Scientist: The target is the possible toxin-antitoxin stability system protein RelE: MKYDVEYSKTAVNTIKKMNSSTSKLIRTWIEKNLINTENPRIKGKALTSDLKGLWRYRVGDYRILAEIQDNKIVILILD

The starting nanobody, numbered sequentially like the target, is: EVQLVESGGGLVQTGGSLRLSCTASGSLLRFVGLGWYRQVPGTQYELVAGITMLDRTNYEDSVKGRFTISRDNAKNTLYLQMNSLKPEDTGMYYCAGIDVSTALLSWGQGTQVTVSS

Predicted complex (target, then binder):
Amino acid sequence: MKYDVEYSKTAVNTIKKMNSSTSKLIRTWIEKNLINTENPRIKGKALTSDLKGLWRYRVGDYRILAEIQDNKIVILILD
Amino acid sequence: EVQLVESGGGLVQTGGSLRLSCTASGSLLRFVGLGWYRQVPGTQYELVAGITMLDRTNYEDSVKGRFTISRDNAKNTLYLQMNSLKPEDTGMYYCAGIDVSTALLSWGQGTQVTVSS
Repeated sequence: MKYDVEYSKTAVNTIKKMNSSTSKLIRTWIEKNLINTENPRIKGKALTSDLKGLWRYRVGDYRILAEIQDNKIVILILD
Repeated sequence: EVQLVESGGGLVQTGGSLRLSCTASGSLLRFVGLGWYRQVPGTQYELVAGITMLDRTNYEDSVKGRFTISRDNAKNTLYLQMNSLKPEDTGMYYCAGIDVSTALLSWGQGTQVTVSS
């Protein structure tokens, strides 16, 4: 089963405010590691055992907060 | 630091209803996940209901069909509608959120819910 990636409005706005090199680093990492993955959790950590589906990834000095549900990874926050 | 303040608790008879409110001192959009926890005296805290930034909800099995979590981002308020209340629902109810900046839970002070027979 392969997962699709979507971006929240907040995440899109954050990417738009980043310089081009930072934006490319983060989007390239997402494309390589999350788009069409069969294992969306292998590179990340769950935020809590209680609120299932909330995950964190680290890319350089930035972190990606995401919700994994059904066959989608929704990028919620980038900072 | 965003503060969370609960209200709406009280004494109610079995079969009754209560609506809890949790007002944030800032935007609820600072939280990637929000929830209501409860503690029955002498027990551990348990997640009763949770809601994510994308409005996906989850409920503890014992409250499914009776409790509904929701939020109003314009009012920065999280709600818990509790229907068909039972004595075993008695406890201290806490609003909590996963702060986007710290990735840690922020907790409110709690509101008491007491359900009489």

Colleague: All structures and binding effects here are computed, not measured.

Scientist: What does M53W/R56Y, in the nanobody's CDR2, do?

Colleague: It is predicted to boost binding, and this mutant becomes the reference. Trp53 keeps methionine's contact with target Leu76 and adds a backbone hydrogen bond to target Glu67. Tyr56 lies against target Gln69, as arginine did, and also hydrogen-bonds to target Asp70. Both rings plausibly suit these strands, but the credit can't be divided.

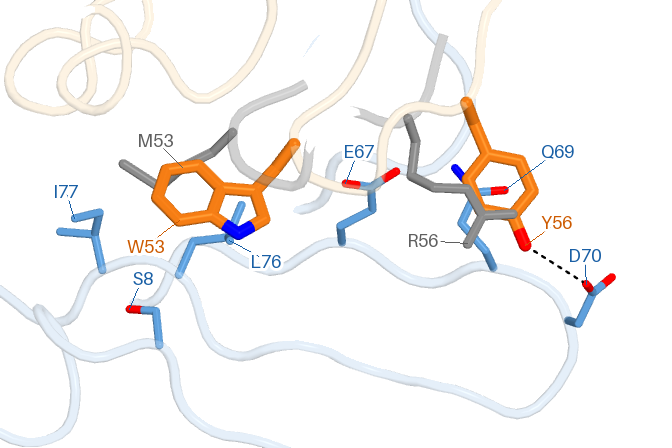
R56Y and M53W near target Glu67, Gln69, Asp70 and Leu76, with old side chains gray, new ones orange and target residues blue. In every panel, a dashed line is a polar contact in that particular model; the discussion ignores those that don't recur across predictions.

Scientist: How about L54N in CDR2 with V100I in CDR3?

Colleague: Predicted binding is much weaker, with no reliable pose. In the reference, binder Leu54 rests against target Glu67, Gln69 and Val74, and Val100 against target Ile77. Polar asparagine may cover Val74 poorly, though either swap could be responsible.

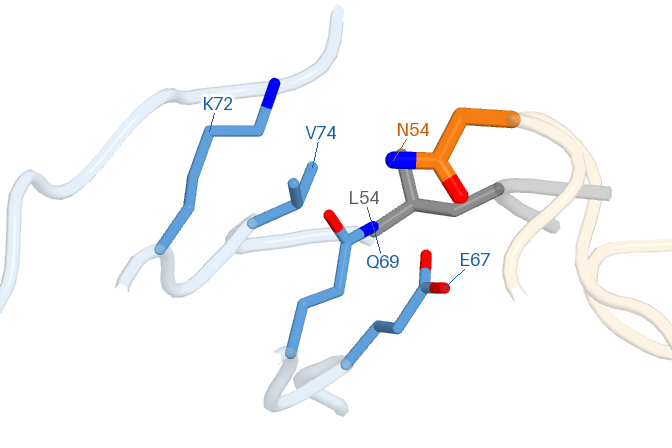
L54N beside target Glu67, Gln69, Lys72 and Val74.

Scientist: And L34W in CDR1 with V100R?

Colleague: That pair outperforms in silico and is carried forward. Binder position 34 only grazes target Leu51 with either residue. Arg100 keeps the contact with target Ile77, probably through its long carbon stem, and makes a backbone hydrogen bond to target Arg63. Binder Val32 also reaches target Leu65. The visible changes center on CDR3, but neither swap is tested alone.

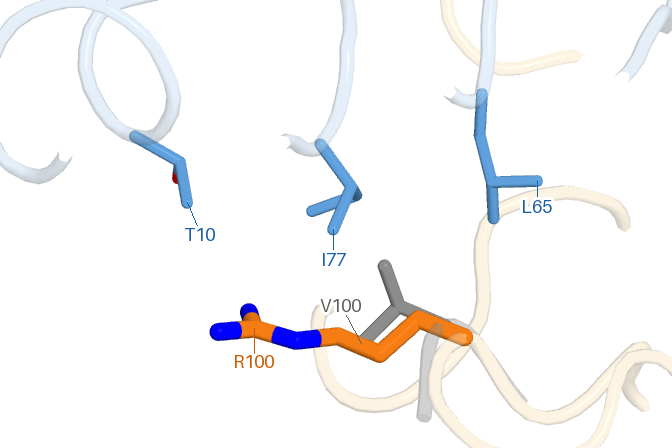
V100R beside target Thr10, Leu65 and Ile77.

Scientist: What happens with L54I alone?

Colleague: Predicted affinity is lower, so leucine stays. Isoleucine preserves the backbone hydrogen bond to target Glu67 and the packing on Glu67 and Val74, and adds target Gln69. However, binder Val32 loses target Leu65. Branching nearer the backbone may shift the fit, though the contacts give no clear explanation.

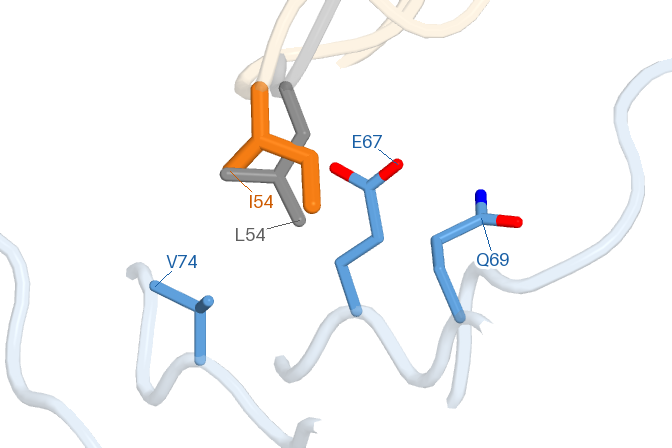
L54I beside target Glu67, Gln69 and Val74.

Scientist: What about G50K/Y56H, both in CDR2?

Colleague: It is predicted to impair binding severely, and no dependable complex emerges. Binder Gly50 sits at the edge of contact with target Leu51, where a long, charged lysine may not fit. Histidine also offers target Gln69 a smaller ring than Tyr56 does. Either could matter.

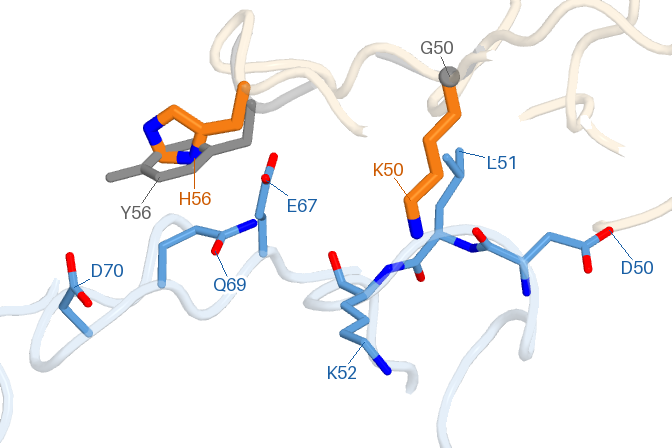
Y56H and G50K overlaid on the reference pose, near target Asp50, Leu51, Gln69 and Asp70.

Scientist: How does W53L with I98V in CDR3 fare?

Colleague: It underperforms badly in silico. Leu53 still touches target Leu76 but lacks the backbone hydrogen bond to target Glu67. Val98 keeps target Leu47 and loses target Thr48, while binder Val32 comes off target Leu65 and Leu76. Shrinking both side chains seems to leave this largely hydrophobic surface less well covered.

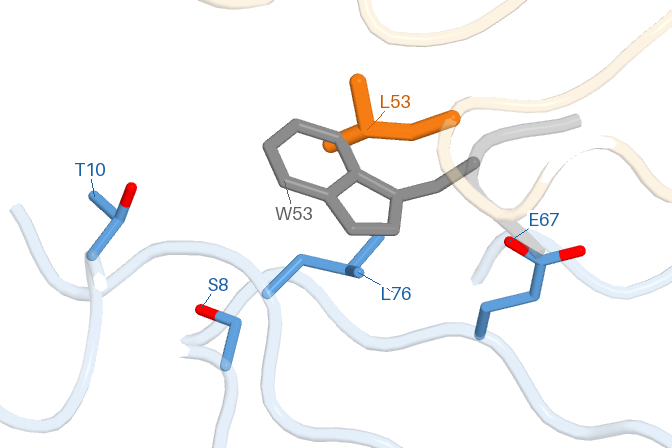
W53L beside target Ser8, Thr10, Glu67 and Leu76.

Scientist: What does N58R do in CDR2?

Colleague: Predicted binding is stronger, making this the new reference. Asn58 hardly reaches target Asp50. Arg58 packs against it and hydrogen-bonds to the backbone of target Ser49 and Asp50, while binder Thr52 gains target Leu51. Arginine's reach, hydrogen-bond donors and positive charge likely suit this acidic loop.

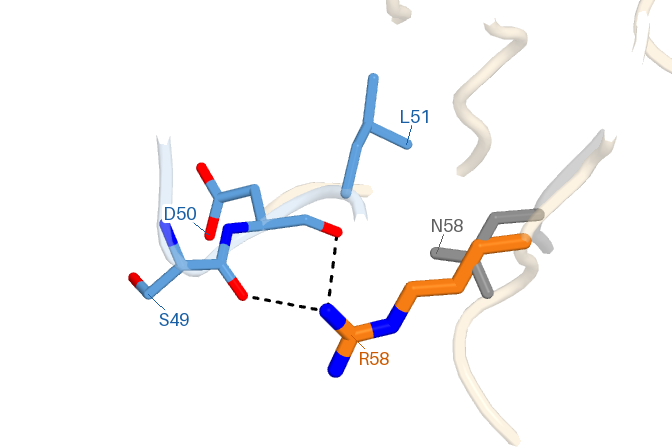
N58R beside target Ser49, Asp50 and Leu51.

Scientist: Suppose L54I is combined with S101F in CDR3?

Colleague: That is predicted to diminish binding sharply. Ile54 again adds target Gln69, and Phe101 keeps serine's backbone hydrogen bond to target Arg63 without gaining any packing. Binder Arg58 stops packing against target Asp50. L54I alone cost less, so phenylalanine may add a penalty, although the reference has changed since then.

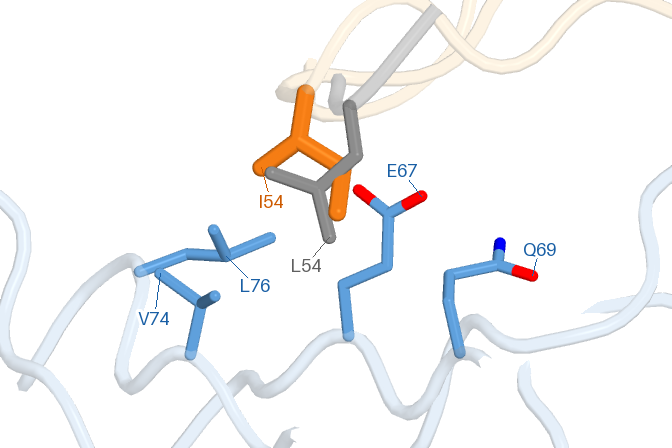
L54I beside target Glu67, Gln69, Val74 and Leu76.

Scientist: And T52N/L54E in CDR2?

Colleague: Predicted affinity is far lower, and the pose is too uncertain to read. Binder Thr52 normally touches target Leu51 and hydrogen-bonds to target Glu67, which binder Leu54 also contacts. Glutamate at 54 would put one negative charge beside another, and asparagine lacks threonine's methyl and hydroxyl. Both are plausible causes.

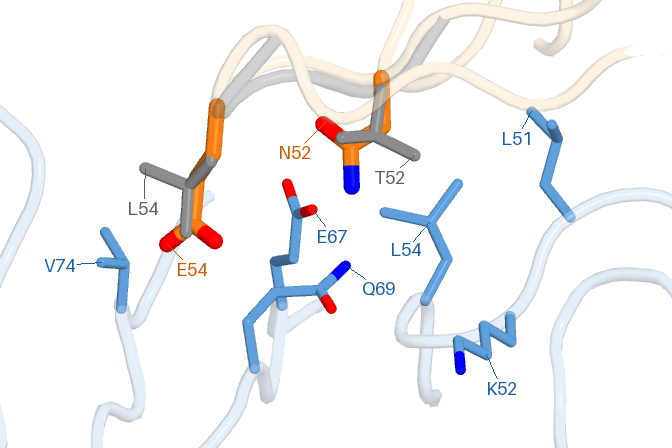
L54E and T52N overlaid on the reference pose, near target Leu51, Glu67, Gln69 and Val74.

Scientist: What comes of Y56K with T102D in CDR3?

Colleague: The mutant falls far behind the reference in silico, without a credible pose. Lysine removes the binder ring that lies on target Gln69 and the hydroxyl that can bond to target Asp70. Binder Thr102 only brushes target Arg56. Both new charges look complementary to their neighbors, so charge matching alone appears insufficient.

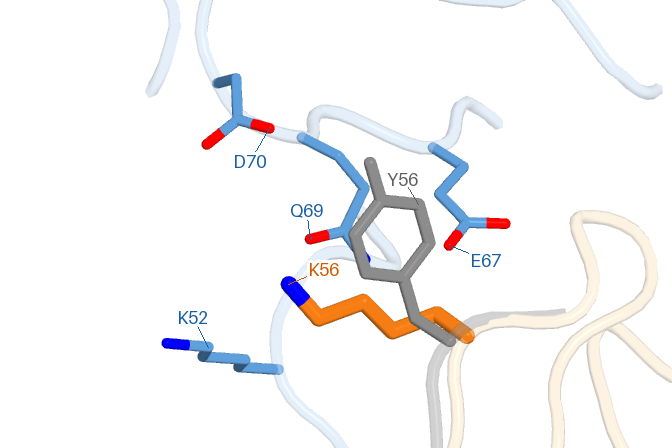
Y56K overlaid on the reference pose, near target Lys52, Glu67, Gln69 and Asp70.

Scientist: How about A103Q in CDR3?

Colleague: It is predicted to improve binding and joins the reference. Ala103 scarcely meets target Leu47 and Arg56, whereas Gln103 settles against target Leu47 and Leu65. The gain probably comes from length, with glutamine bridging a gap that a methyl group leaves open.

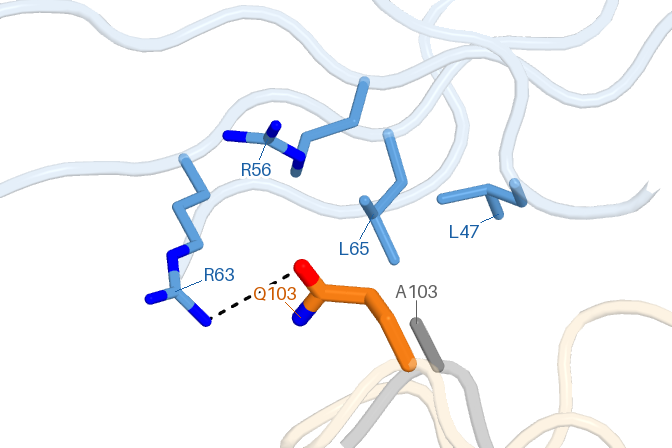
A103Q beside target Leu47, Arg56, Arg63 and Leu65.

Scientist: What about I51V in CDR2?

Colleague: Predicted binding is essentially unchanged, so the reference stays. With either side chain, binder position 51 makes only glancing contact with target Leu51, so trimming one carbon presumably costs the interface little.

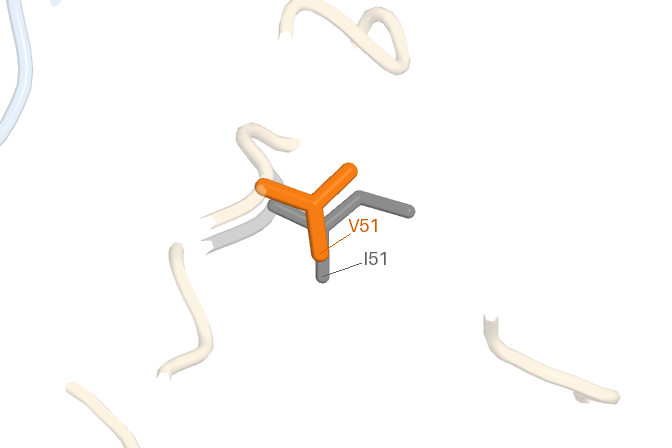
I51V, with no target residue close enough to draw.

Scientist: And L54M/S101T?

Colleague: Predicted affinity is about level, and the swaps aren't kept. Binder Met54 retains leucine's contacts with target Glu67 and Val74 and extends to target Gln69 and Lys72. Position 101 now only skims target Arg63, as serine or threonine. A flexible hydrophobic residue seems tolerated at 54, though the paired swaps could offset each other.

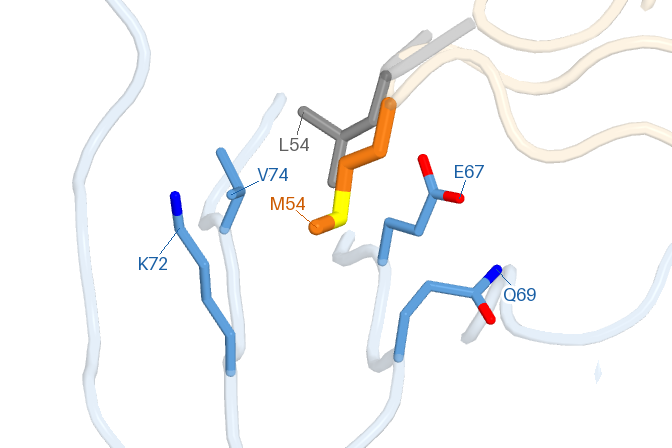
L54M beside target Glu67, Gln69, Lys72 and Val74.

Scientist: What does W34Y/I51L do, across CDR1 and CDR2?

Colleague: It is predicted to diminish binding. Both binder positions remain marginal to target Leu51, but neighboring binder Thr52 loses its contact with that residue. The effect may be indirect, through how these side chains support the loops, and can't be assigned to one swap.

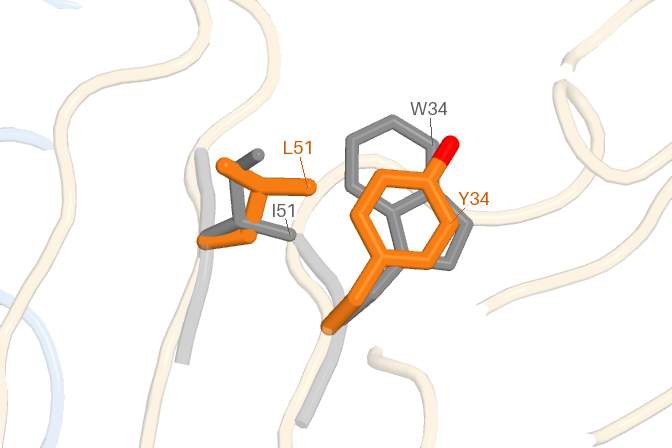
W34Y and I51L, with no target residue close enough to draw.

Scientist: How does G50S/R100K fare?

Colleague: Predicted binding is far weaker, with no trustworthy placement on the target. Lysine keeps the charge of binder Arg100 but may sit differently on target Ile77. Serine adds a side chain at binder position 50, near target Leu51. Both mutants replacing Gly50 lose their pose, hinting at limited room, but each carries a second swap.

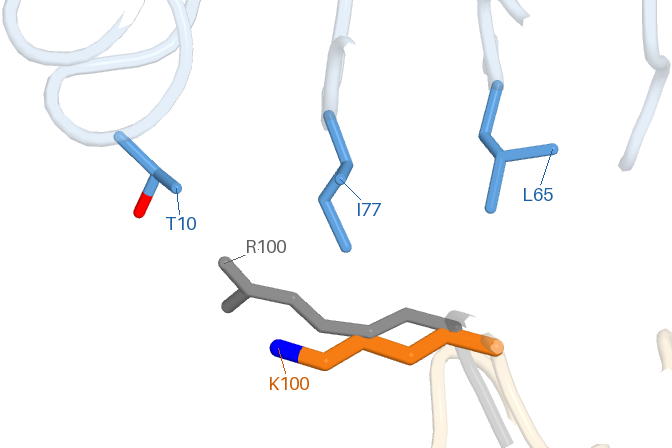
R100K overlaid on the reference pose, near target Thr10, Leu65 and Ile77.

Scientist: And Y56S/Q103A?

Colleague: It is predicted to impair binding greatly. Binder Ser56 loses tyrosine's hydrogen bond to target Asp70 and barely reaches target Gln69. Ala103 gives up the packing on target Leu47 and Leu65, undoing an earlier gain. Binder Leu54 picks up Gln69, apparently too little to compensate.

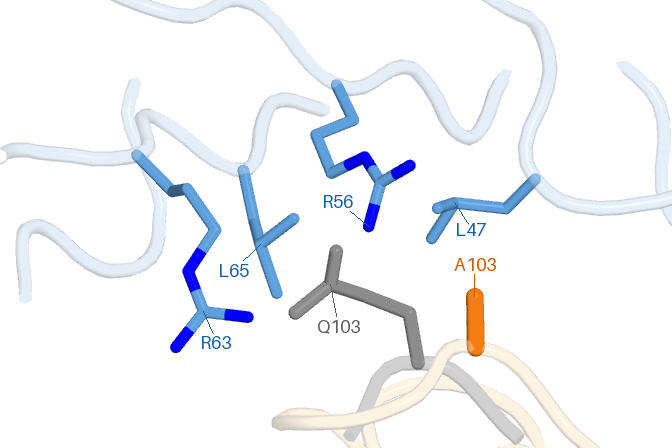
Q103A beside target Leu47, Arg56, Arg63 and Leu65.

Scientist: Which design comes out best overall?

Colleague: The one carrying L34W/M53W/R56Y/N58R/V100R/A103Q. Its predicted binding is much stronger than the starting nanobody's, and its modelled interface is confident. Its sequence is: EVQLVESGGGLVQTGGSLRLSCTASGSLLRFVGWGWYRQVPGTQYELVAGITWLDYTRYEDSVKGRFTISRDNAKNTLYLQMNSLKPEDTGMYYCAGIDRSTQLLSWGQGTQVTVSS

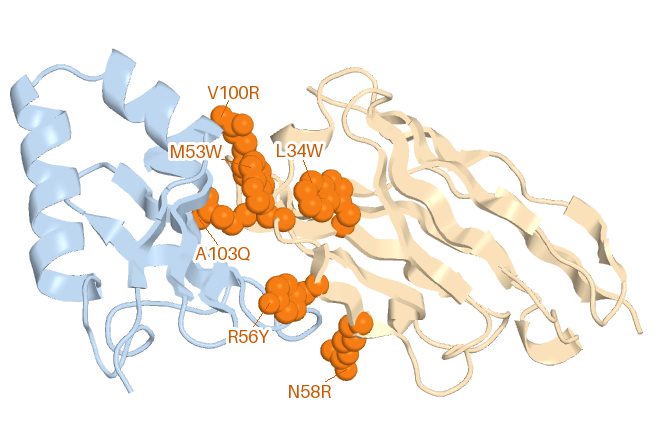
The whole final complex, with the target pale blue, the binder pale orange and side chains that differ from the start as orange spheres.

Scientist: So what does this target want from a binder?

Colleague: The predictions favor broad coverage of its hydrophobic strand residues. Binder Trp53 covers target Thr10, Leu76 and Ile77, Val32 meets Leu65 and Leu76, and the long Arg100 and Gln103 reach Ile77 and the Leu47/Leu65 pair respectively. Binder position 54 suits leucine, or perhaps methionine, against target Val74.

They also favor hydrogen bonds to the target's acidic sites. Binder Thr52 and the backbone at 53 and 54 engage Glu67, and Tyr56 engages Asp70. Arg58 and framework Tyr37 hold the Asp50 loop, with binder Leu47 alongside and Ile98 on target Thr48.

The predictions disfavor isoleucine at binder position 54. With less certainty, since the swaps come in pairs, they argue against polar or acidic residues there, replacing Gly50 or Tyr56, shrinking Trp53 or Ile98, and a bulky ring at 101.